# Mutating an antibody Fv against Pcc1

The target was the transcription factor Pcc1 from Syntrophoarchaeum.

Target sequence: MKLKIKLTLAERFGRAVSSLEPDNTPNIITSSSEGGITVKFTFDRIASAIASLDDYLSNLRIATEIEELGEE

Starting Fv, numbered sequentially along each chain: VH: EVQLVESGGGLVQPGGSLRLSCAASGFTLRYSDLHWVRQAPGQGLEWVAYISTLLEIISYADSVKGRFTISADTSKNTAYLQMNSLRAEDTAVYYCARQQFLKEGGQYVSFVGYWGQGTLVTVSS VL: DIQMTQSPSSLSASVGDRVTITCRASQSYVKKLAWYQQKPGKAPKLLIYSATTLQSGVPSRFSGSRSGTDFTLTISSLQPEDFATYYCQQFSFLSASLTFGQGTKVEIK

Co-folded model of the target and the binder:
């Protein structure tokens, strides 16, 4: 059974998401559209989903801080 | 240089309210994440609440949901815990603590690196 | 929900002894664990983060290790100032919350 998870992020996270793209595994797909950013995850197991989401959010938090400090 | 200073603790009757403050220095709350953690007399550490001003995320322990509110005023570099409908089991030392996120050796890490001295809340008749 | 089970709940040891404290995570995805020391009347102090990394200013007699879901804090040669309670802790961004072990009280004979 494949689990699919979609994160919808505000446009202000664009630089942070872009900075993480080189490190994304093939099961993590980013796309942008007018007004937002979508990150799609595909997993075989719920435990893998929880671990990967937690790691991605942690990395996004750090990337967002780096991008915002760089603008100041 | 990083400091967290809690204030606002005291004695309060059951059903009462208190507001705790956590004044931060040496870093800016705009880019920071904070927890409130409490410790009842003779007991272990219990997480209470979390705020990320950068990501606009707030969360609470089940034991305090609906009664406590965490907030931050970045212009004053101060976080708050508004505690309503207090109960005897809320009696504890309340700490604010800084959750940190950084990159070390190509790896992203996180930890709680700084704690305030704590402020005592006693809920008693 | 993530649970952190610490053992033992207390121990007594002599100065110079090697002391080992174990923390078991209920979930296999827990990998970023921290250890804290707390002395009576004081705030907790960070010793180790990311399971194995020693915080600046912490004596080298403290070390951390991980094997699967078991995390270990070791004090290689116990000193009188090491009388304290020790806690493990993890942070989950998905739940946006901290989880602590119940603590291990180390008493010096």
């Amino acid at each position: 059974m494949k689990l699919k998870i979609k994160l919808t992020l505000a446009e202000r996270f664009g630089r942070a998401v872009s900075s993480l793209e080189p490190d994304n595994t093939p099961n993590i797909i980013t796309s942008s559209s007018e007004g937002g950013i979508t990150v799609k995850f595909t997993f075989d197991r719920i435990a893998s989903a929880i671990a990967s989401l937690d790691d991605y959010l942690s990395n996004l938090r750090i990337a967002t801080e780096i991008e915002e400090l760089g603008e100041e | 240089e990083v400091q967290l200073v809690e204030s606002g603790g005291g004695l309060v009757q059951p059903g009462g309210s208190l507001r705790l403050s956590c004044a931060a220095s040496g870093f800016t709350l705009r880019y920071s994440d904070l927890h409130w953690v409490r410790q009842a007399p003779g007991q272990g550490l219990e997480w209470v609440a979390y705020i990320s001003t950068l990501l606009e995320i707030i969360s609470y322990a089940d034991s305090v949901k609906g009664r406590f509110t965490i907030s931050a005023d970045t212009s004053k570099n101060t976080a708050y815990l508004q505690m309503n409908s207090l109960r005897a089991e809320d009696t504890a030392v309340y700490y604010c603590a800084r959750q940190q996120f950084l990159k070390e050796g190509g790896q992203y890490v996180s930890f709680v690196g700084y704690w305030g001295q704590g402020t005592l809340v006693t809920v008693s008749s | 929900d993530i649970q952190m089970t610490q053992s033992p709940s207390s121990l007594s040891a002599s100065v110079g002894d090697r002391v080992t404290i174990t923390c078991r995570a209920s979930q296999s995805y827990v990998k970023k664990l921290a250890w804290y020391q707390q002395k009576p009347g004081k705030a907790p102090k960070l010793l180790i983060y990311s399971a194995t990394t020693l915080q600046s200013g912490v004596p080298s007699r403290f070390s951390g290790s991980r094997s699967g879901t078991d995390f270990t804090l070791t004090i290689s040669s116990l000193q009188p100032e090491d009388f304290a309670t020790y806690y493990c802790q993890q942070f989950s961004f998905l739940s946006a919350s901290l989880t602590f072990g119940q603590g291990t009280k180390v008493e010096i004979k």

All structures and binding changes here were computed, and none was confirmed by measurement.

## Step 1: heavy-chain L54→Y; light-chain S92→N and F93→I

Predicted binding after these mutations was greatly reduced. Heavy-chain L54 had rested against target R61, T64, E65 and E68, and light-chain F93 against target L57, S58 and R61. The variant could not be placed reliably, leaving the cause unclear.

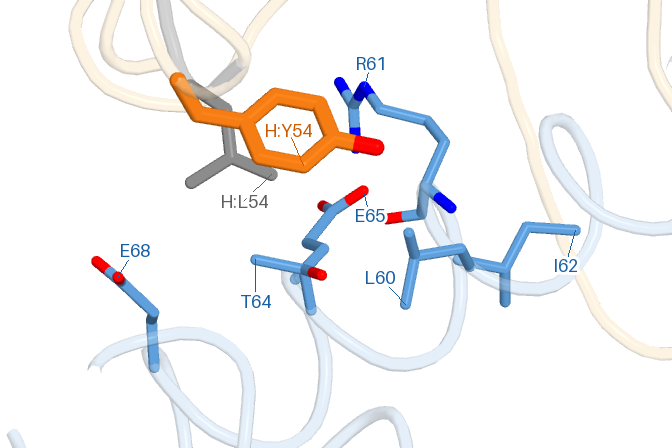
Heavy-chain L54→Y overlaid on the earlier pose, with the old side chain gray, the new one orange, and target residues including R61, T64, E65 and E68 blue. Only one of the repeated predictions is pictured each time, with dashes for its possible hydrogen bonds; the text goes by what most predictions agree on, which may be fewer bonds.

## Step 2: heavy-chain L54→F and V109→L

With the starting design still the incumbent, this pair lowered predicted affinity. Heavy-chain V109 had made no lasting target contact. A ring may have been too bulky at heavy-chain 54, but no dependable pose emerged to show it.

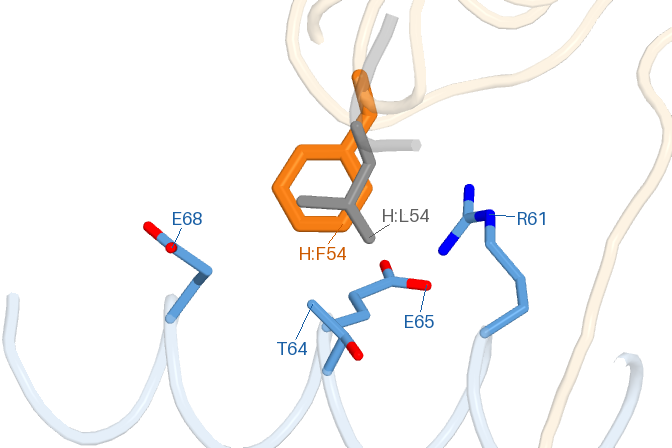
Heavy-chain L54→F beside target R61, T64, E65 and E68.

## Step 3: heavy-chain L54→I; light-chain L94→Y

Following these mutations, the modelled complex was more stable, and the variant became the incumbent. Isoleucine, the same size as leucine, kept the packing against target R61, T64, E65 and E68, though the backbone hydrogen bond to target R12 lapsed. Light-chain Y94 retained the contacts with target I50 and D54. Heavy-chain L55 reached target L60, but other contacts were lost, so the gain had no obvious source.

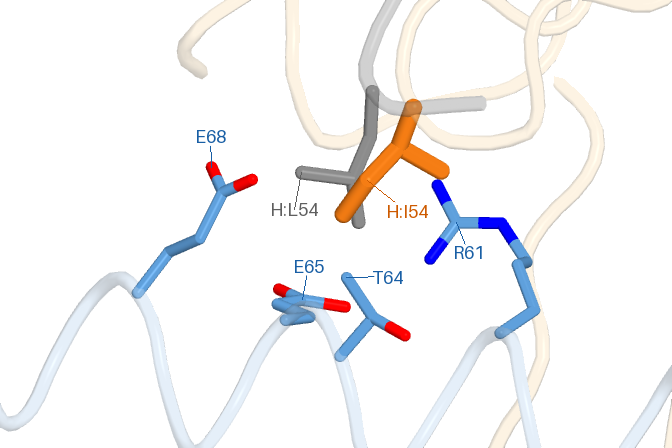
Heavy-chain L54→I among target R61, T64, E65 and E68.

## Step 4: heavy-chain R30→E and L102→K

Binding was expected to decrease relative to the incumbent. Heavy-chain R30 had formed a salt bridge with target E68, whereas glutamate found no steady partner, plausibly because this stretch of the target is itself acidic. Heavy-chain 102 only grazed target I62 before and after.

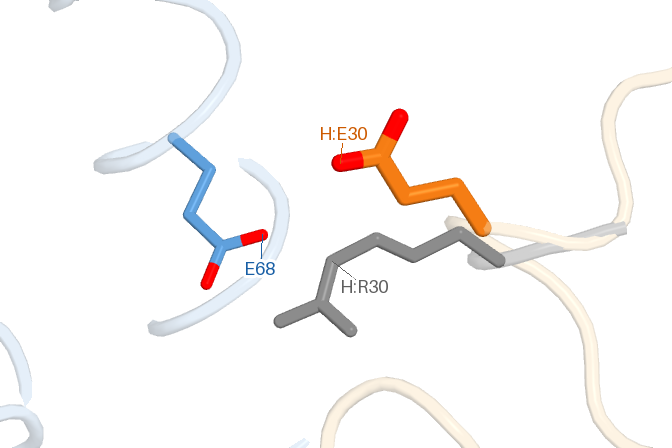
Heavy-chain R30→E near target E68.

## Step 5: heavy-chain R30→Y, F101→N and Y108→F; light-chain S92→R

Computed binding after this set was much weaker. The mutations removed the charge that had paired with target E68, the ring that had covered target S58, R61 and I62, and the serine that had hydrogen-bonded to target D54. Without a trustworthy pose, the new contacts remained unknown.

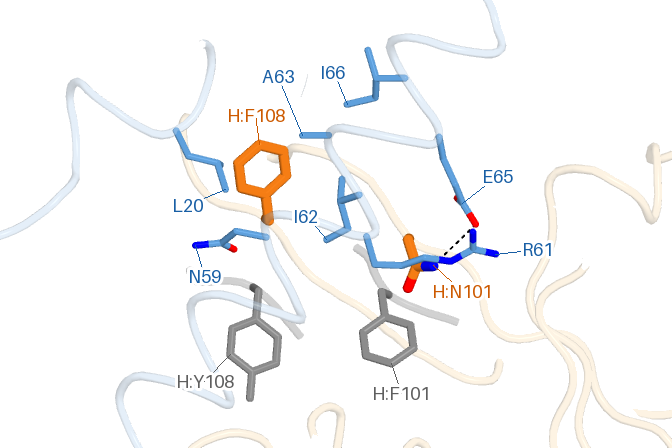
Heavy-chain Y108→F and F101→N, with target residues including N59, R61 and I62.

## Step 6: heavy-chain Y31→S and F101→S

Against the incumbent, these serines sharply lowered predicted affinity. Heavy-chain S31 kept the backbone hydrogen bond to target R61 but lost tyrosine's packing against target E65, E68 and L69 and its hydrogen bonds to E68 and E72. Heavy-chain S101 merely brushed target R61. Serine was probably too small to cover the surface the rings had buried.

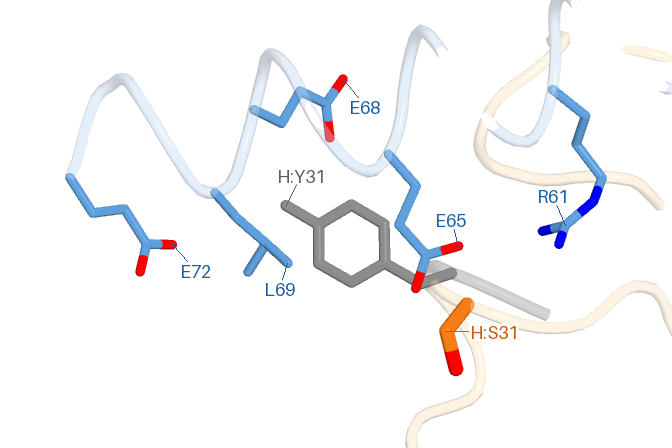
Heavy-chain Y31→S with target R61, E65, E68, L69 and E72.

## Step 7: heavy-chain K103→R; light-chain F93→L and S95→Y

The resulting complex was predicted to be more stable, and all three mutations were carried forward. Heavy-chain R103 hydrogen-bonded to target N59, which lysine had hardly reached. Light-chain Y95 settled against the hydrophobic target I50, where serine had made no steady contact. Light-chain L93 lost target S58 but kept D54 and L57.

Elsewhere, heavy-chain Y108 gained a hydrogen bond to target D55, while heavy-chain R30 lost its bridge to target E68. The additions presumably outweighed the losses, although no mutation was tested alone.

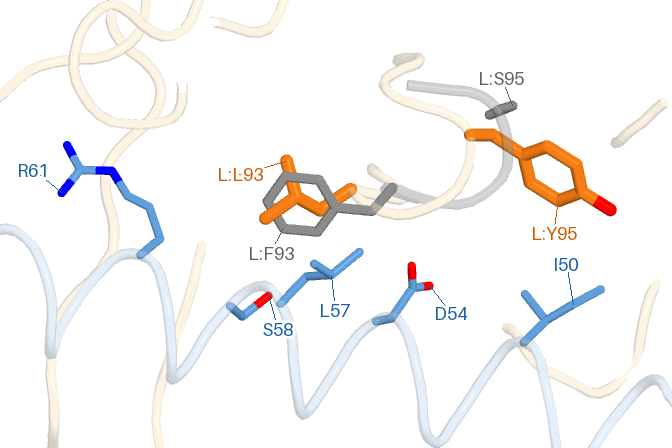
Light-chain F93→L and S95→Y with target I50, D54, L57, S58 and R61.

## Step 8: heavy-chain Y31→K and F101→D; light-chain S28→G

Binding was expected to fall far below the new incumbent's. Heavy-chain K31 retained only target L69. Heavy-chain D101 formed a salt bridge with target R61 but gave up packing against S58 and R61, and the hydrogen bonds to target N59 and D55 disappeared. Light-chain G28 lost only a faint touch on target A47. The new charge pair apparently could not offset these losses.

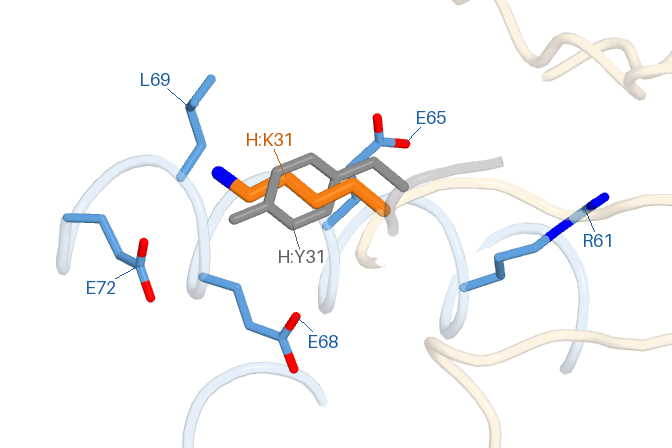
Heavy-chain Y31→K beside target R61, E65, E68, L69 and E72.

## Step 9: heavy-chain R103→M; light-chain Y94→I

Predicted binding after this pair was about unchanged, and the incumbent stayed. Heavy-chain M103 exchanged the hydrogen bond to target N59 for packing against I62. Light-chain I94 left target I50 and lay against L53, D54 and L57, keeping its backbone hydrogen bond. Either both positions tolerated aliphatic replacements or their effects cancelled.

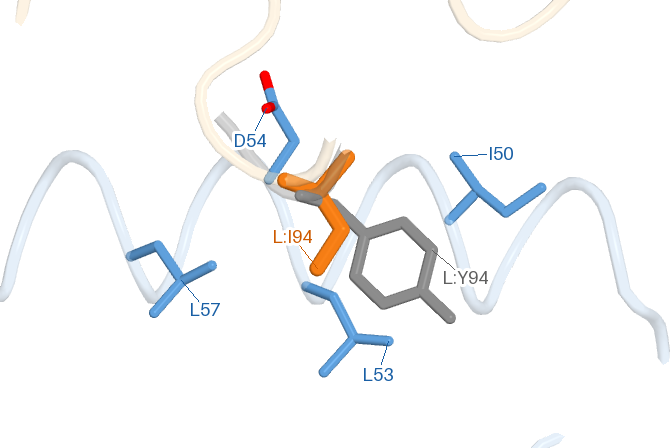
Light-chain Y94→I with target I50, L53, D54 and L57.

## Step 10: heavy-chain S32→Y; light-chain S28→Y, Y29→I and S92→L

Relative to the incumbent, these mutations lowered modelled affinity. Light-chain Y28 gained packing against target A47, but light-chain I29 lost target I50 and A51. Light-chain L92 touched target D54 without a hydroxyl to hydrogen-bond to it. Heavy-chain Y32 still only skimmed target R61, so its extra bulk seemed to add little.

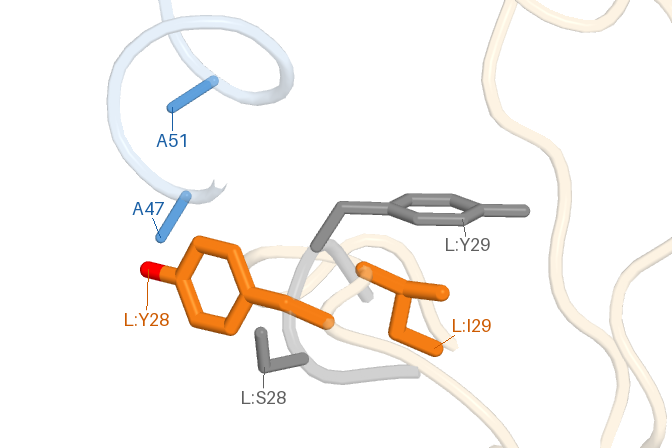
Light-chain Y29→I and S28→Y near target A47 and A51, with the old binder overlaid on the new pose.

## Step 11: heavy-chain I54→R and R103→Y

Following this pair, the complex was computed to be far less stable. Heavy-chain I54 had contacted target R12 and R61, so arginine there may have met repulsion or crowding. The arginine that bonded to target N59 was also gone. The pose was too uncertain to settle the cause.

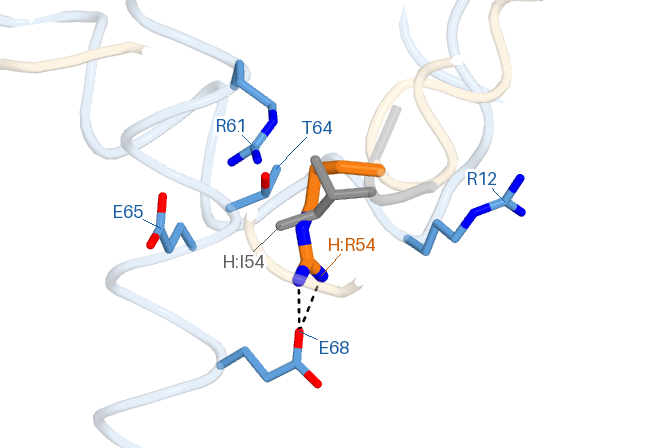
Heavy-chain I54→R among target R12, R61, T64, E65 and E68.

## Step 12: light-chain K31→R and S92→D

Binding was expected to drop steeply from the incumbent's level. Light-chain R31 went beyond lysine's faint contact, hydrogen-bonding to the backbone of target A51 and forming a salt bridge with D55. Light-chain K32 gained salt bridges too. However, light-chain D92 put a negative charge beside target D54, where serine had made a hydrogen bond. That repulsion may have outweighed the gains.

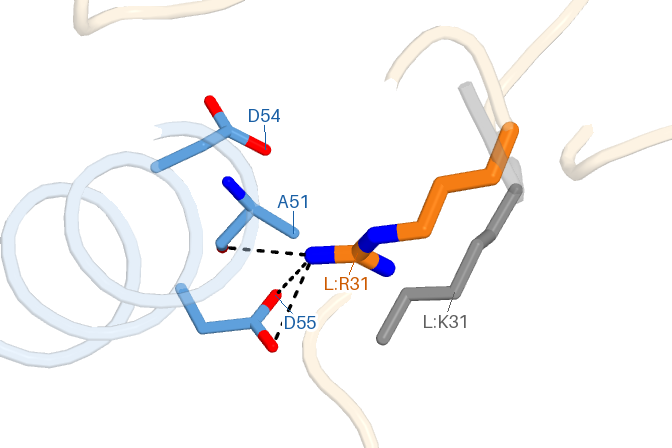
Light-chain K31→R with target A51, D54 and D55.

## Step 13: heavy-chain R30→N, E56→F and F101→Q

Modelled binding after these mutations was greatly reduced. The neutral heavy-chain N30 and F56 lost the salt bridges to target E72 and R12, respectively. Heavy-chain Q101 hydrogen-bonded to target R61 but no longer covered S58 or I62. As in step 8, a polar contact seemed a poor trade for the ring.

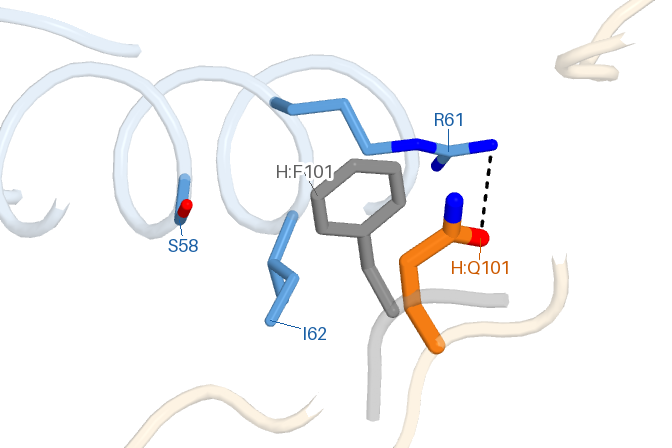
Heavy-chain F101→Q beside target S58, R61 and I62.

## Step 14: heavy-chain E56→L and F101→E; light-chain Y29→W and S92→R

With the incumbent as the baseline, this set cut predicted affinity severely. It replaced the acid paired with target R12, the rings against target I62 and I50, and the hydroxyl bonded to target D54. No reliable structure showed which mattered most.

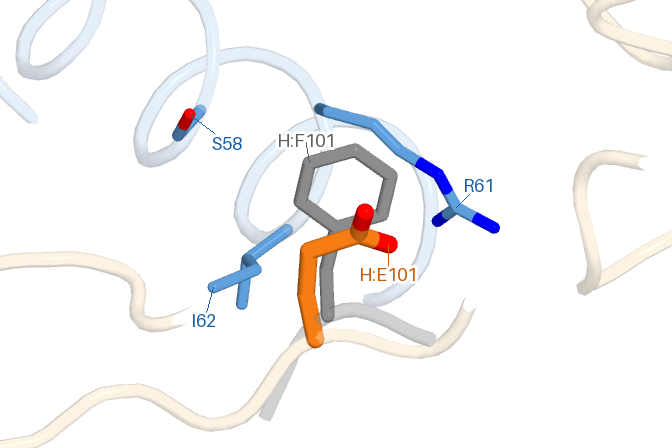
Heavy-chain F101→E overlaid on the earlier pose, with target S58, R61 and I62.

## Step 15: heavy-chain L102→W; light-chain S92→D

After these mutations, the predicted complex was much less stable, and its geometry was uncertain. Heavy-chain L102 had only grazed target I62. Light-chain S92→D was shared with step 12, strengthening the suspicion that an acid did not suit target D54, though the bulky tryptophan could also have contributed.

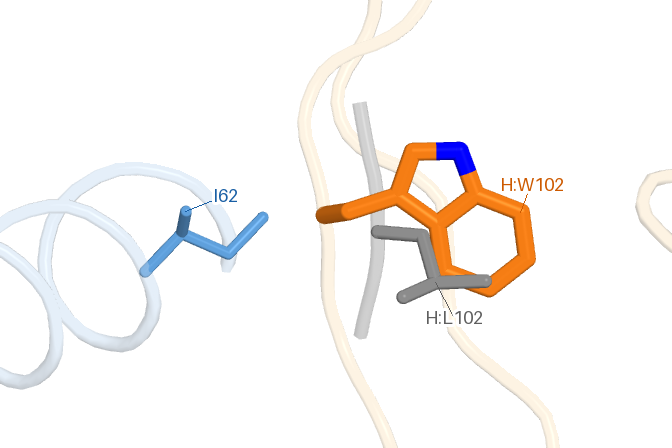
Heavy-chain L102→W near target I62.

## Step 16: heavy-chain D33→G, L55→Y, F101→Y and Y108→F

This variant was expected to bind far more weakly than the incumbent. Glycine removed the acid that had paired with target R61, and heavy-chain F108 lacked the hydroxyl of the tyrosine that had bonded to target D55. The other mutations altered side chains lying against target R61. No credible pose revealed the consequences.

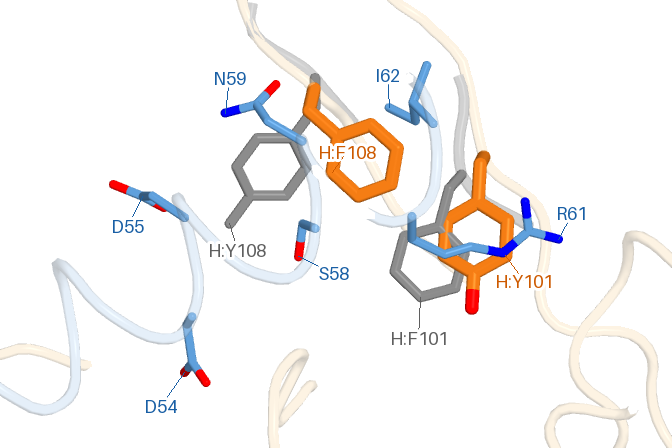
Heavy-chain Y108→F and F101→Y overlaid on the earlier pose, with target residues including D55, S58, R61 and I62.

## Step 17: heavy-chain D33→H and L55→S; light-chain K31→V and L93→F

Computed binding after this set was sharply reduced, with no dependable pose. Light-chain F93 had been accommodated earlier, and light-chain K31 had scarcely met the target. Removing the acid and the leucine that flanked target R61 was therefore a plausible, unproven cause.

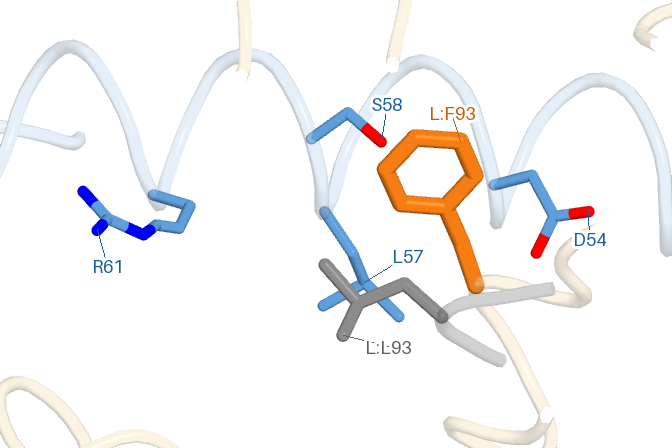
Light-chain L93→F overlaid on the earlier pose, with target D54, L57, S58 and R61.

## Step 18: heavy-chain Q100→V, L102→G and G113→D; light-chain Y94→L

Compared with the incumbent, these mutations raised predicted affinity and were kept. The restored light-chain L94 retained tyrosine's contacts and added packing against target D54 and L57. Light-chain L93 reached target R61, and heavy-chain Y108 reached target I62. Leucine may have fitted this largely hydrophobic patch more closely. The mutated heavy-chain residues made little or no target contact before or after, but could have influenced loop shape.

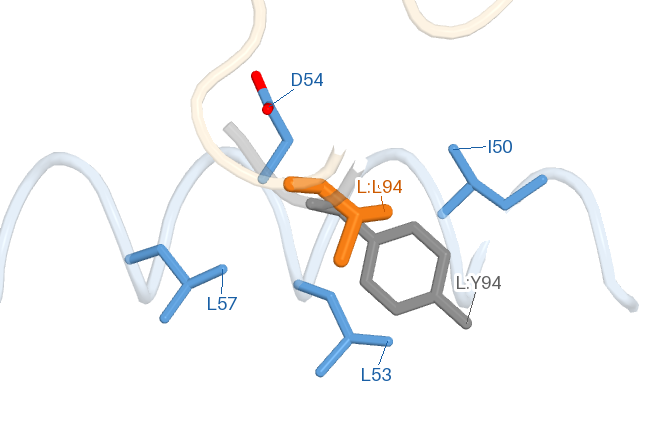
Light-chain Y94→L with target I50, L53, D54 and L57.

## The final design

The step 18 variant was the best overall, with far better predicted binding than the start and a moderately confident modelled interface. It carried heavy-chain L54→I, Q100→V, L102→G, K103→R and G113→D, plus light-chain F93→L and S95→Y.

Final sequence: VH: EVQLVESGGGLVQPGGSLRLSCAASGFTLRYSDLHWVRQAPGQGLEWVAYISTILEIISYADSVKGRFTISADTSKNTAYLQMNSLRAEDTAVYYCARQVFGREGGQYVSFVDYWGQGTLVTVSS VL: DIQMTQSPSSLSASVGDRVTITCRASQSYVKKLAWYQQKPGKAPKLLIYSATTLQSGVPSRFSGSRSGTDFTLTISSLQPEDFATYYCQQFSLLYASLTFGQGTKVEIK

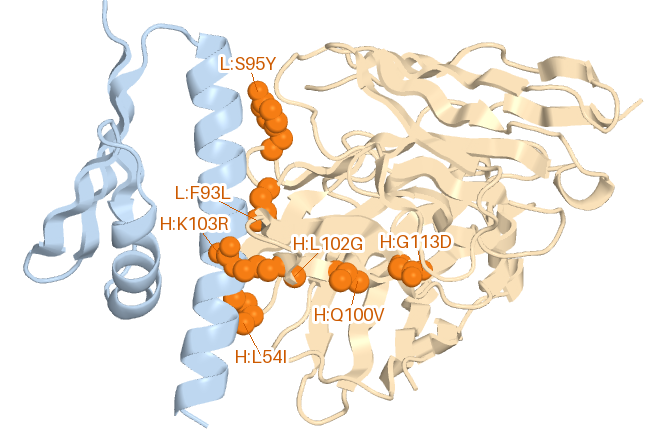
The whole final complex, with the target pale blue, the binder pale orange, and side chains that differ from the start as orange spheres.

## What Pcc1 wanted from a binder

Because mutations always came in groups, these preferences are inferences. The predictions favored surrounding target R61 with an acid at heavy-chain 33, aliphatic side chains at heavy-chain 54 and 55, and phenylalanine at heavy-chain 101. Heavy-chain Y31 supplied a ring against target E65 and L69, while heavy-chain R30 and E56 complemented the charges of target E72 and R12.

At target I50, L53 and L57, the predictions favored hydrophobic cover from light-chain Y29, L93, L94 and Y95. Target D54 took hydrogen bonds from the small light-chain S92 and the backbone of light-chain 93 and 94, and target D55 took one from heavy-chain Y108. Heavy-chain 103 and light-chain 94 appeared more tolerant of substitution.

The predictions disfavored designs with acidic or larger side chains at light-chain 92, rings or arginine at heavy-chain 54, small or polar replacements for heavy-chain Y31 and F101, or the charges at heavy-chain 30, 33 and 56 removed. New salt bridges did not rescue variants that also lost aromatic packing or placed an acid beside target D54.